The starting design is an antibody Fv set against the exposed aromatic face of a cold-shock protein from Streptomycetaceae.

Target sequence: MSYDNKAEGQVKWFNSEKGFGFIAQDSEPDKPLPDVFVHYSAIIVEPGKYRELVDGQRVRFLITRGQKGLQAEEVEPLSKPVQGAHHRH

Starting design: VH: QVQLQESGPGLVKPSETLSLTCTVSGGSSILRDDLFGWIRQPPGKGLEWIGSILGSGVTYYNPSLKSRVTISVDTSKNQFSLKMNSMTAADTAVYYCAREDFDDIKGGKFDFVFFIAYWGQGTLVTVSS VL: QSALTQPPSVSGAPGQRVAISCTGSSANIGGGLFVHWYQQLPRTAPKLLIYGSDKRPSGVPDRFSGSQSGTSASLVITGLQPEDEADYFCQSDDTSTDSEVFGTGTKVTVL

Numbering is sequential along each chain, and residues marked heavy or light belong to the antibody. The heavy loops cover target W13, F20, F22 and F37, while heavy D33 and D34 pair with target K18. Heavy CDR-H3 and light CDR-L3 share the target loop from R65 to G69. All structures and binding effects here are computed estimates that only experiments could confirm.

## Variant 1

True or false: heavy F114L + light D93W would outperform the starting design.

Prediction: False, it would underperform badly. In the parent, heavy F114 rests on target F20, F37 and K68, and light D93 forms a salt bridge with that lysine. The variant has no reliable pose to inspect, but shrinking the ring and removing the charge plausibly undermine the same site.

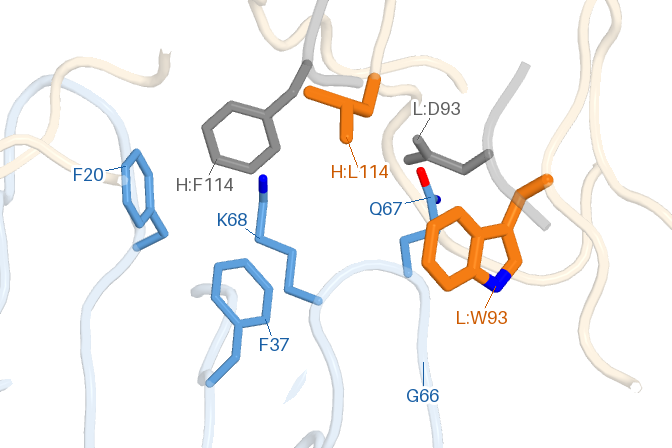
Heavy F114L + light D93W near target F20, F37 and K68, with old side chains gray, new ones orange and target residues blue. Here and below, any dashes link polar atoms that lie close in one sampled model; the description keeps to bonds found in a majority of the models.

## Variant 2

Is the effect of heavy V58I + light T95I on affinity enhancing, neutral or detrimental?

Prediction: Strongly enhancing. Heavy I58 keeps valine's contact with target F22. Light I95 retains the backbone hydrogen bond to target R65 and adds packing on G66, while heavy Y60 gains a bond to the target K68 backbone. Slightly larger nonpolar side chains may fit more snugly. This becomes the parent.

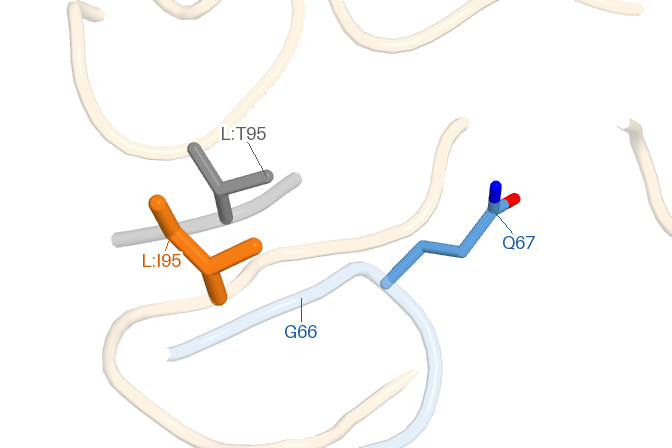
Light T95I beside target G66 and Q67.

## Variant 3

Does heavy R32M + F102Y + F112S do anything to binding?

Prediction: Yes, it weakens it greatly. Heavy M32 stays on target W13 but loses the salt bridge to D55, and heavy Y102 hydrogen-bonds to target H39. Heavy S112 bonds to target Q67 but gives up the ring's packing on F37, H39, Q67 and Q71, probably the main cost. The pose also shifts.

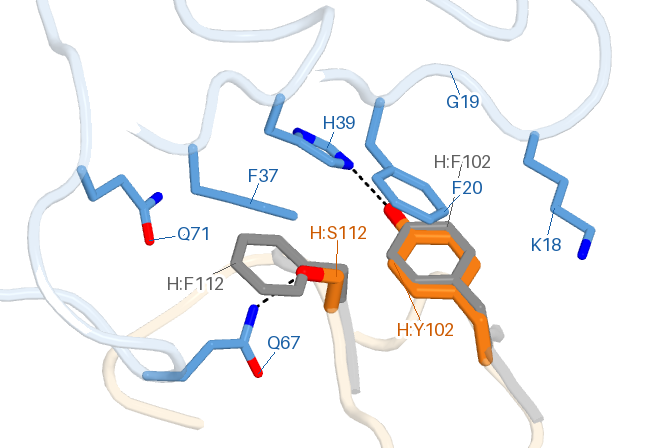
Heavy F112S + F102Y among target K18, F20, F37, H39, Q67 and Q71.

## Variant 4

Does heavy D34N + F112L + light D98Q disrupt association with the target?

Prediction: Yes, severely. The neutral amides forfeit the salt bridges from heavy D34 to target K18 and from light D98 to target R65. Heavy L112 reaches target F20, F37 and H39 but no longer packs against Q67 or Q71. Any of these losses could contribute.

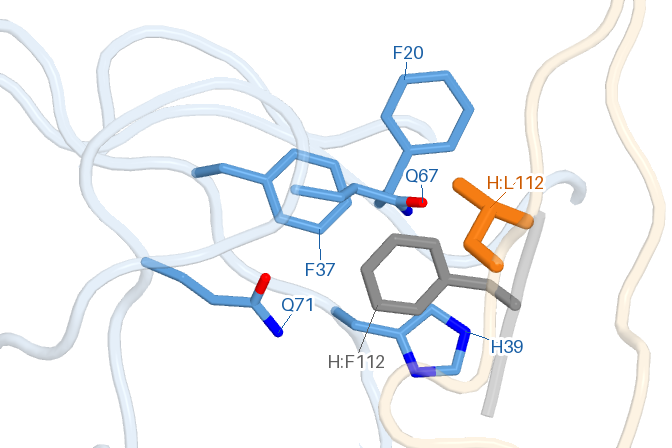
Heavy F112L with target F20, F37, H39, Q67 and Q71.

## Variant 5

Is binding better after heavy D33S + L54W + F102V, or not?

Prediction: Better, yes. Where leucine touched only target F22, heavy W54 spreads across W13, F20, F22 and F37. Heavy S33 trades the salt bridge to target K18 for side-chain and backbone hydrogen bonds, keeping the bond to N15. Heavy V102 retains only target F20, so gains elsewhere seem to cover its lost packing. All three carry forward.

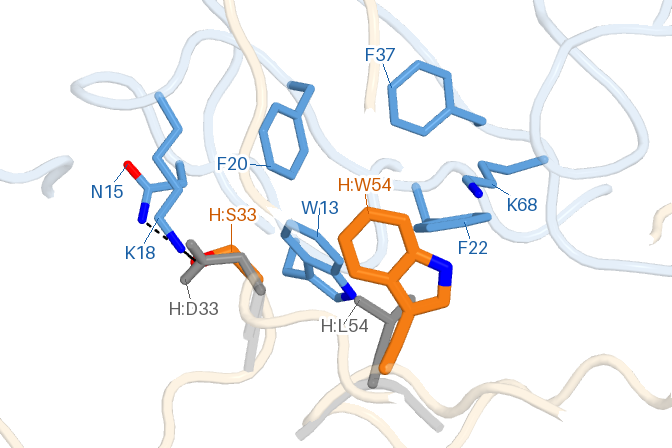
Heavy D33S + L54W against target W13, N15, K18, F20, F22 and F37.

## Variant 6

Would heavy W54Q + V102F + light I95Q leave the target bound more firmly than the parent does?

Prediction: No, far less firmly. No dependable pose emerges, so the new contacts are unknown. Heavy F102 and light I95 have worked together before, but here glutamines replace both that isoleucine and the ring covering the target's aromatic patch. These polar replacements are the likelier culprits.

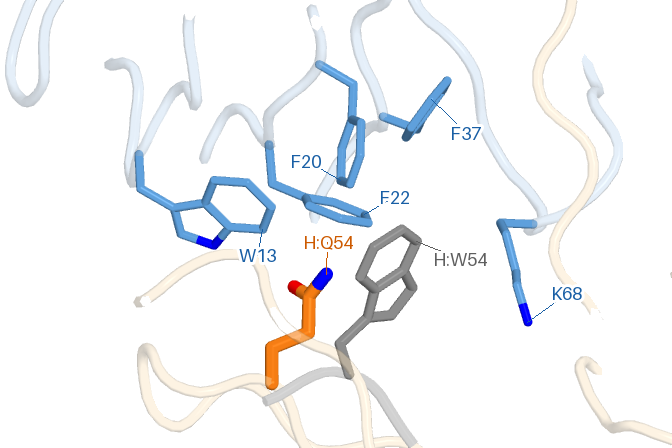
Heavy W54Q by target W13, F20, F22 and F37.

## Variant 7

True or false: heavy L31R + W54L + light I95T would outperform the parent.

Prediction: False, it would fall far short. The antibody shifts, taking heavy L54 off the aromatic patch to target T64. Heavy R31, where leucine only grazed target N15, reaches target K31 and L33. Light T95 loses the backbone bond to target R65, and heavy S33 releases target K18. Undoing two substitutions from successful variants may loosen the original seating.

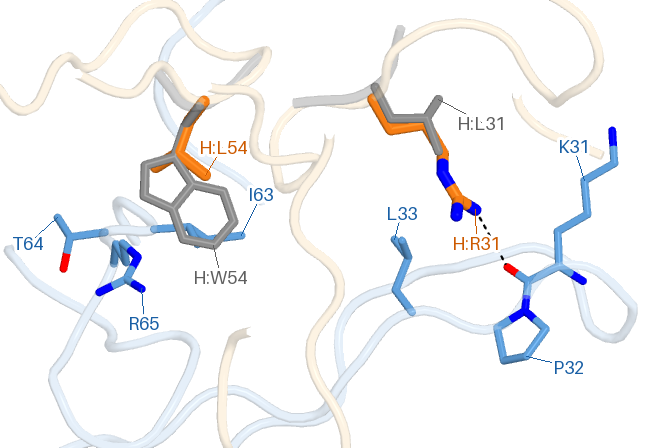
Heavy W54L + L31R near target K31, L33 and T64, with the old binder laid onto the new pose.

## Variant 8

How would you classify heavy L31H + L35K: enhancing, neutral or detrimental for affinity?

Prediction: Detrimental. Heavy H31, like the leucine, hardly meets target N15. Heavy L35 only brushed target K68, whereas lysine packs against it, bringing positive charges together. Repulsion is a reasonable explanation.

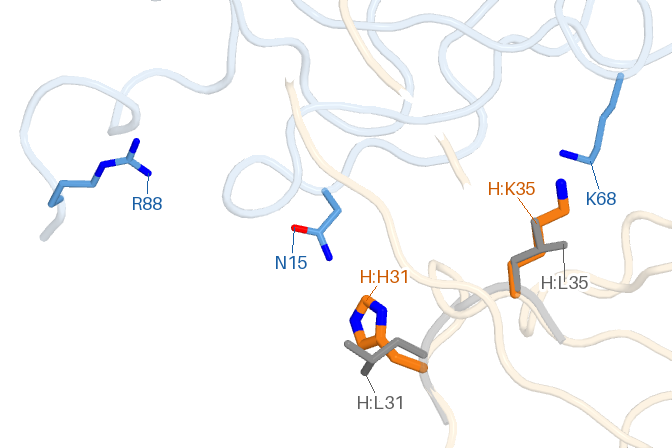
Heavy L35K + L31H with target N15, K68 and R88.

## Variant 9

Does heavy S33E + W54F + V102K change binding at all?

Prediction: Not really, it is about neutral. Heavy E33 keeps target N15 but drops K18, as does heavy D34, and heavy F54 covers only target F20 and F22. Heavy K102 stays on target F20 and adds a hydrogen bond to the K18 backbone, while light S96 bonds to target R65. Gains and losses appear to cancel, and the parent stays.

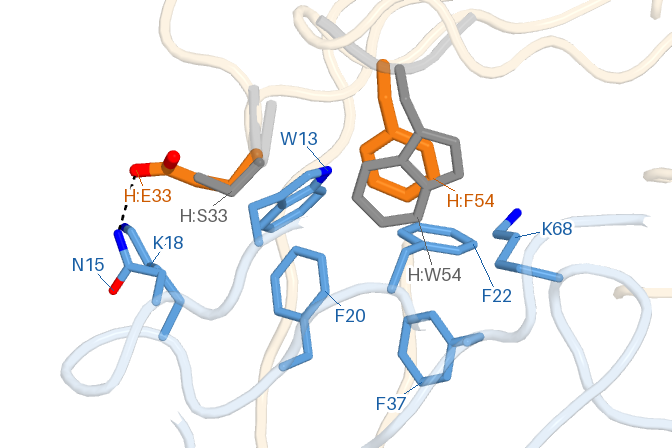
Heavy S33E + W54F near target W13, N15, K18, F20 and F22.

## Variant 10

Does heavy I58L + F110Y + D111A disrupt association?

Prediction: No, association is essentially unaffected. Heavy L58 keeps target F22 but leaves D35, and heavy Y110 keeps target Q67 but leaves G66 and Q71. Heavy 111 scarcely reaches target H39 and S41 with either side chain. These positions seem to have some latitude, and the parent is retained.

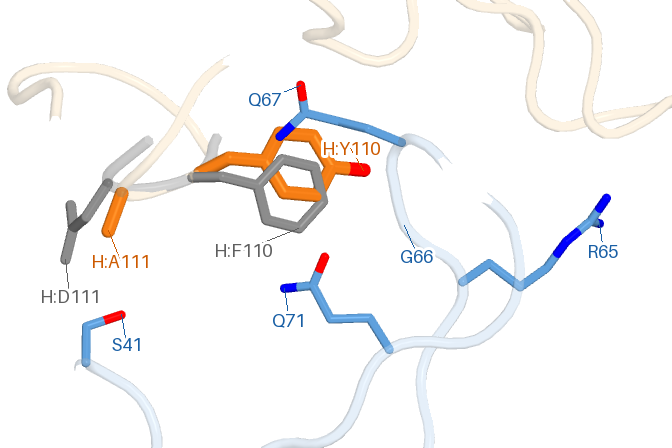
Heavy F110Y + D111A beside target S41, G66, Q67 and Q71.

## Variant 11

Is binding better after heavy D34R + D104K, or not?

Prediction: No, it is much worse. Heavy R34 puts a positive charge beside target K18 where a salt bridge stood, and heavy S33 loses that lysine too. Heavy K104 keeps target Y40 but drops the hydrogen bond to H39. The charge reversal near K18 looks like the larger problem.

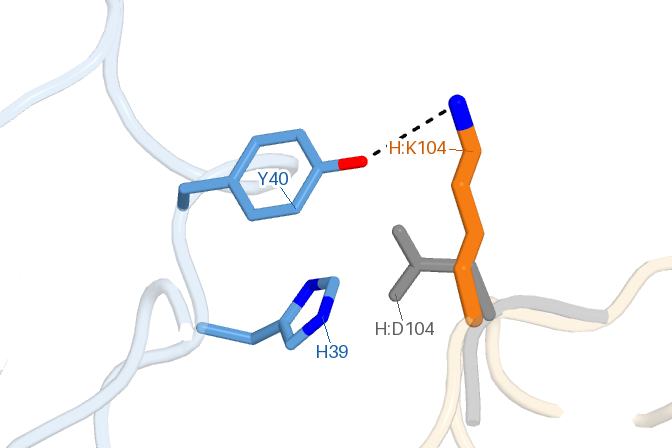
Heavy D104K next to target H39 and Y40.

## Variant 12

I am curious: does heavy R32H + W54F + light D98F hold the target more firmly than the parent?

Prediction: Yes, more firmly. Heavy H32 gives up the salt bridge to target D55, stays on W13 and hydrogen-bonds to H89, the target's last residue. Heavy L31 and S33 also engage H89. Heavy F54 exchanges target W13 and F37 for K68, and light F98 replaces a salt bridge with packing on target R65, keeping G69. Capturing the tail may explain the gain, although chain ends are often mobile. This is the new parent.

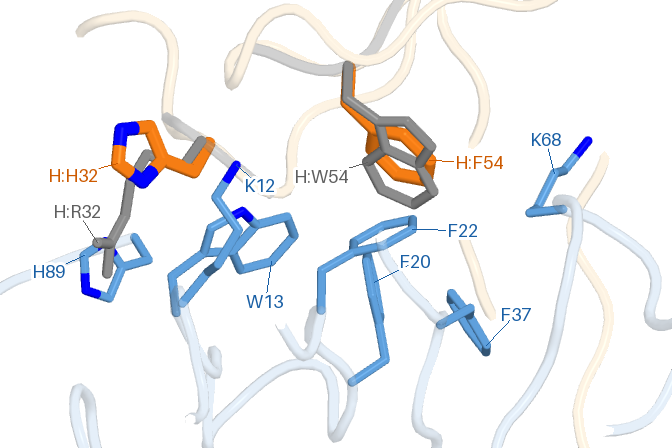
Heavy W54F + R32H with target W13, F20, F22, K68 and H89.

## Variant 13

True or false: heavy S33Q + F54W would outperform the parent.

Prediction: False, it would underperform. Heavy W54 regains target W13 and F37, but heavy Q33 loses serine's hydrogen bonds to target N15, K18 and H89. Heavy H32 loses its bonds to the tail, and heavy D34 its salt bridge. Broader aromatic packing apparently cannot repay that network.

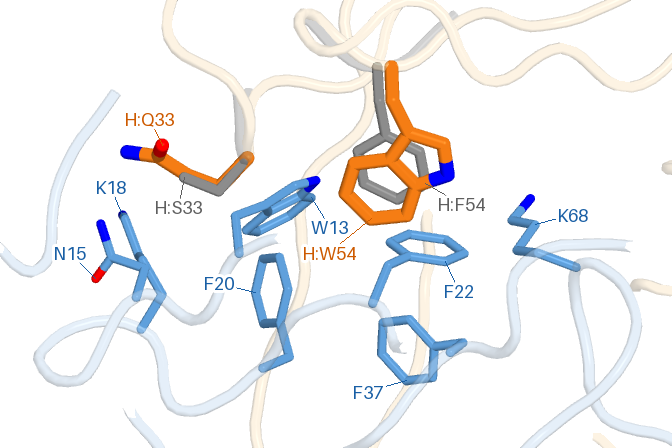
Heavy S33Q + F54W among target W13, N15, K18, F20, F22 and F37.

## Variant 14

For affinity, is heavy V102W + D104I enhancing, neutral or detrimental?

Prediction: Strongly detrimental. Heavy W102 packs on target K18 in place of F20, and heavy I104 loses aspartate's hydrogen bond and packing with target Y40. Heavy F112 also slips off target Q67 and Q71, suggesting that the changes unsettle CDR-H3.

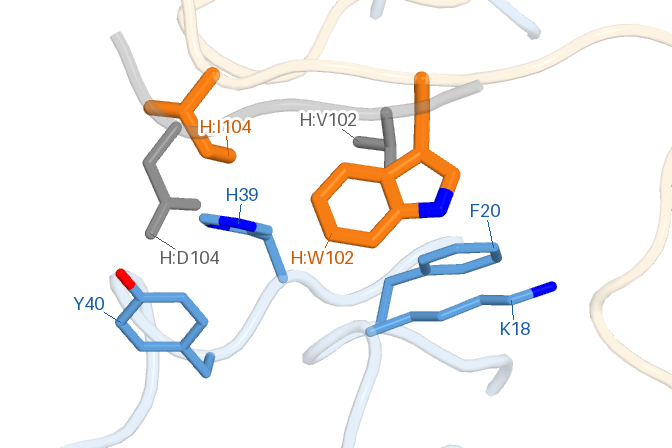
Heavy V102W + D104I near target K18, F20, H39 and Y40.

## Variant 15

Does heavy S33Q + D104L do anything to binding?

Prediction: Yes, it weakens it. Heavy Q33 preserves serine's packing but none of its hydrogen bonds, and heavy L31 and H32 lose contacts with target H89. Heavy L104 touches target Y40 but cannot bond to its hydroxyl. Both Q33 variants loosen the tail, which points to serine as a support for it.

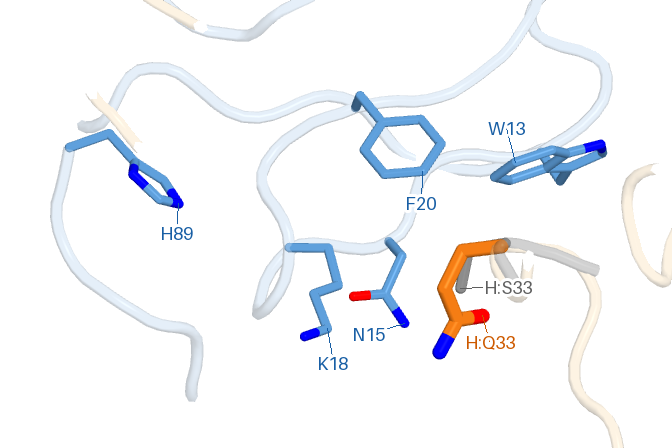
Heavy S33Q with target W13, N15, K18, F20 and H89.

## Variant 16

Does heavy F110L + F112Y + F114L disrupt association with the target?

Prediction: Yes, severely. Heavy Y112 keeps the ring's contacts and adds a hydrogen bond to target Q71. However, heavy L110 loses target G66 and Q71, heavy L114 loses target F20 and F37, and heavy H32's bonds to the tail break. The leucines probably cost more than the tyrosine.

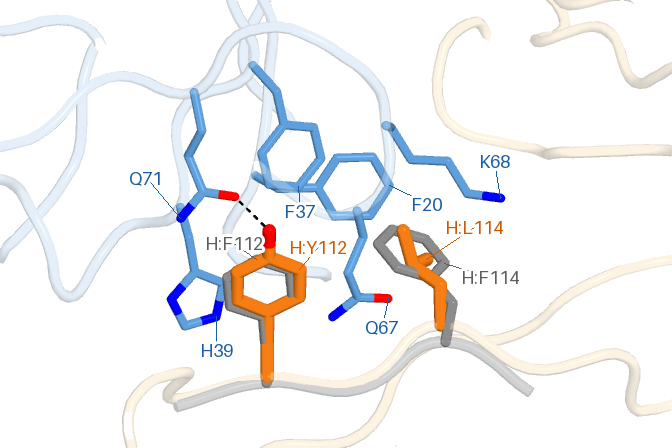
Heavy F112Y + F114L against target F20, F37, H39, Q67, K68 and Q71.

## Variant 17

Is binding better after heavy S28A + L35F + F54L, or not?

Prediction: No, it is worse. Heavy 28 has no stable target contact either way, and heavy F35 packs on target K68 as leucine did. Heavy L54 keeps target F20 and F22 but loses K68. The missing ring may matter, though such modest contact changes explain little.

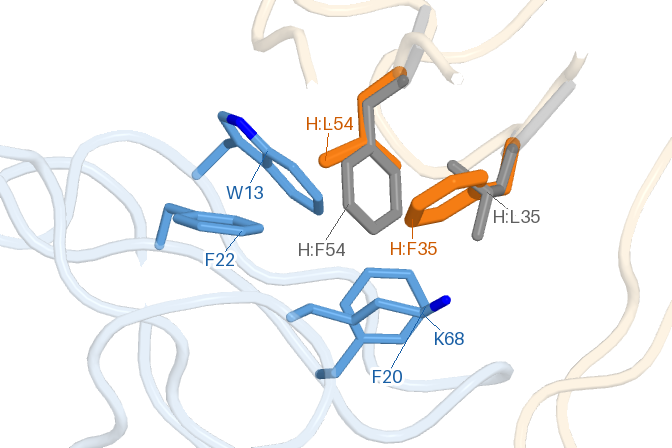
Heavy F54L + L35F beside target W13, F20, F22 and K68.

## What the target asks for

Variant 12 is the best design, with a confidently modelled interface and predicted binding far better than the start. It carries heavy R32H + D33S + L54F + V58I + F102V and light T95I + D98F.

Final design: VH: QVQLQESGPGLVKPSETLSLTCTVSGGSSILHSDLFGWIRQPPGKGLEWIGSIFGSGITYYNPSLKSRVTISVDTSKNQFSLKMNSMTAADTAVYYCAREDVDDIKGGKFDFVFFIAYWGQGTLVTVSS VL: QSALTQPPSVSGAPGQRVAISCTGSSANIGGGLFVHWYQQLPRTAPKLLIYGSDKRPSGVPDRFSGSQSGTSASLVITGLQPEDEADYFCQSDDISTFSEVFGTGTKVTVL

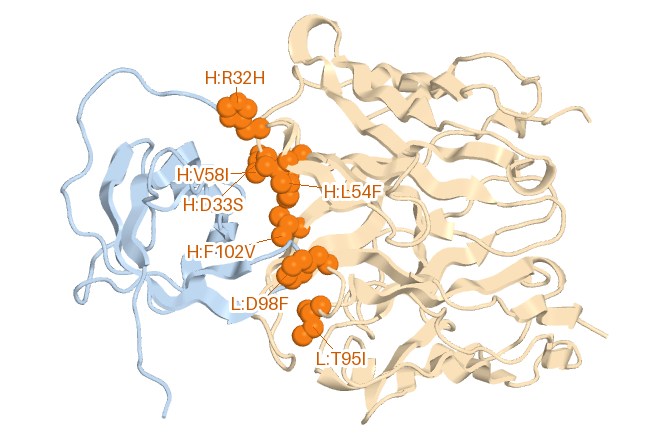
The final complex, with the target pale blue, the binder pale orange and side chains that differ from the start as orange spheres.

Because substitutions came in groups, individual preferences are inferences. The predictions favor rings on the target's aromatic face: phenylalanine or tryptophan at heavy 54 over F20 and F22, and phenylalanines at heavy 112 and 114 over F37 and the Q67–K68 loop. They also favor isoleucine at light 95 beside target G66, and accept a ring at light 98 against target R65.

Around that core, they favor heavy H32 and a small S33 bonding to target H89, with the serine also holding N15 and K18. Acids suit heavy 34 opposite target K18, heavy 104 beside target Y40, and light 93 near target K68. The changes to avoid are positive charges at heavy 34 or 35, glutamine at heavy 33, nonpolar replacements at heavy 104, and smaller, nonaromatic side chains at heavy 54, 112 or 114.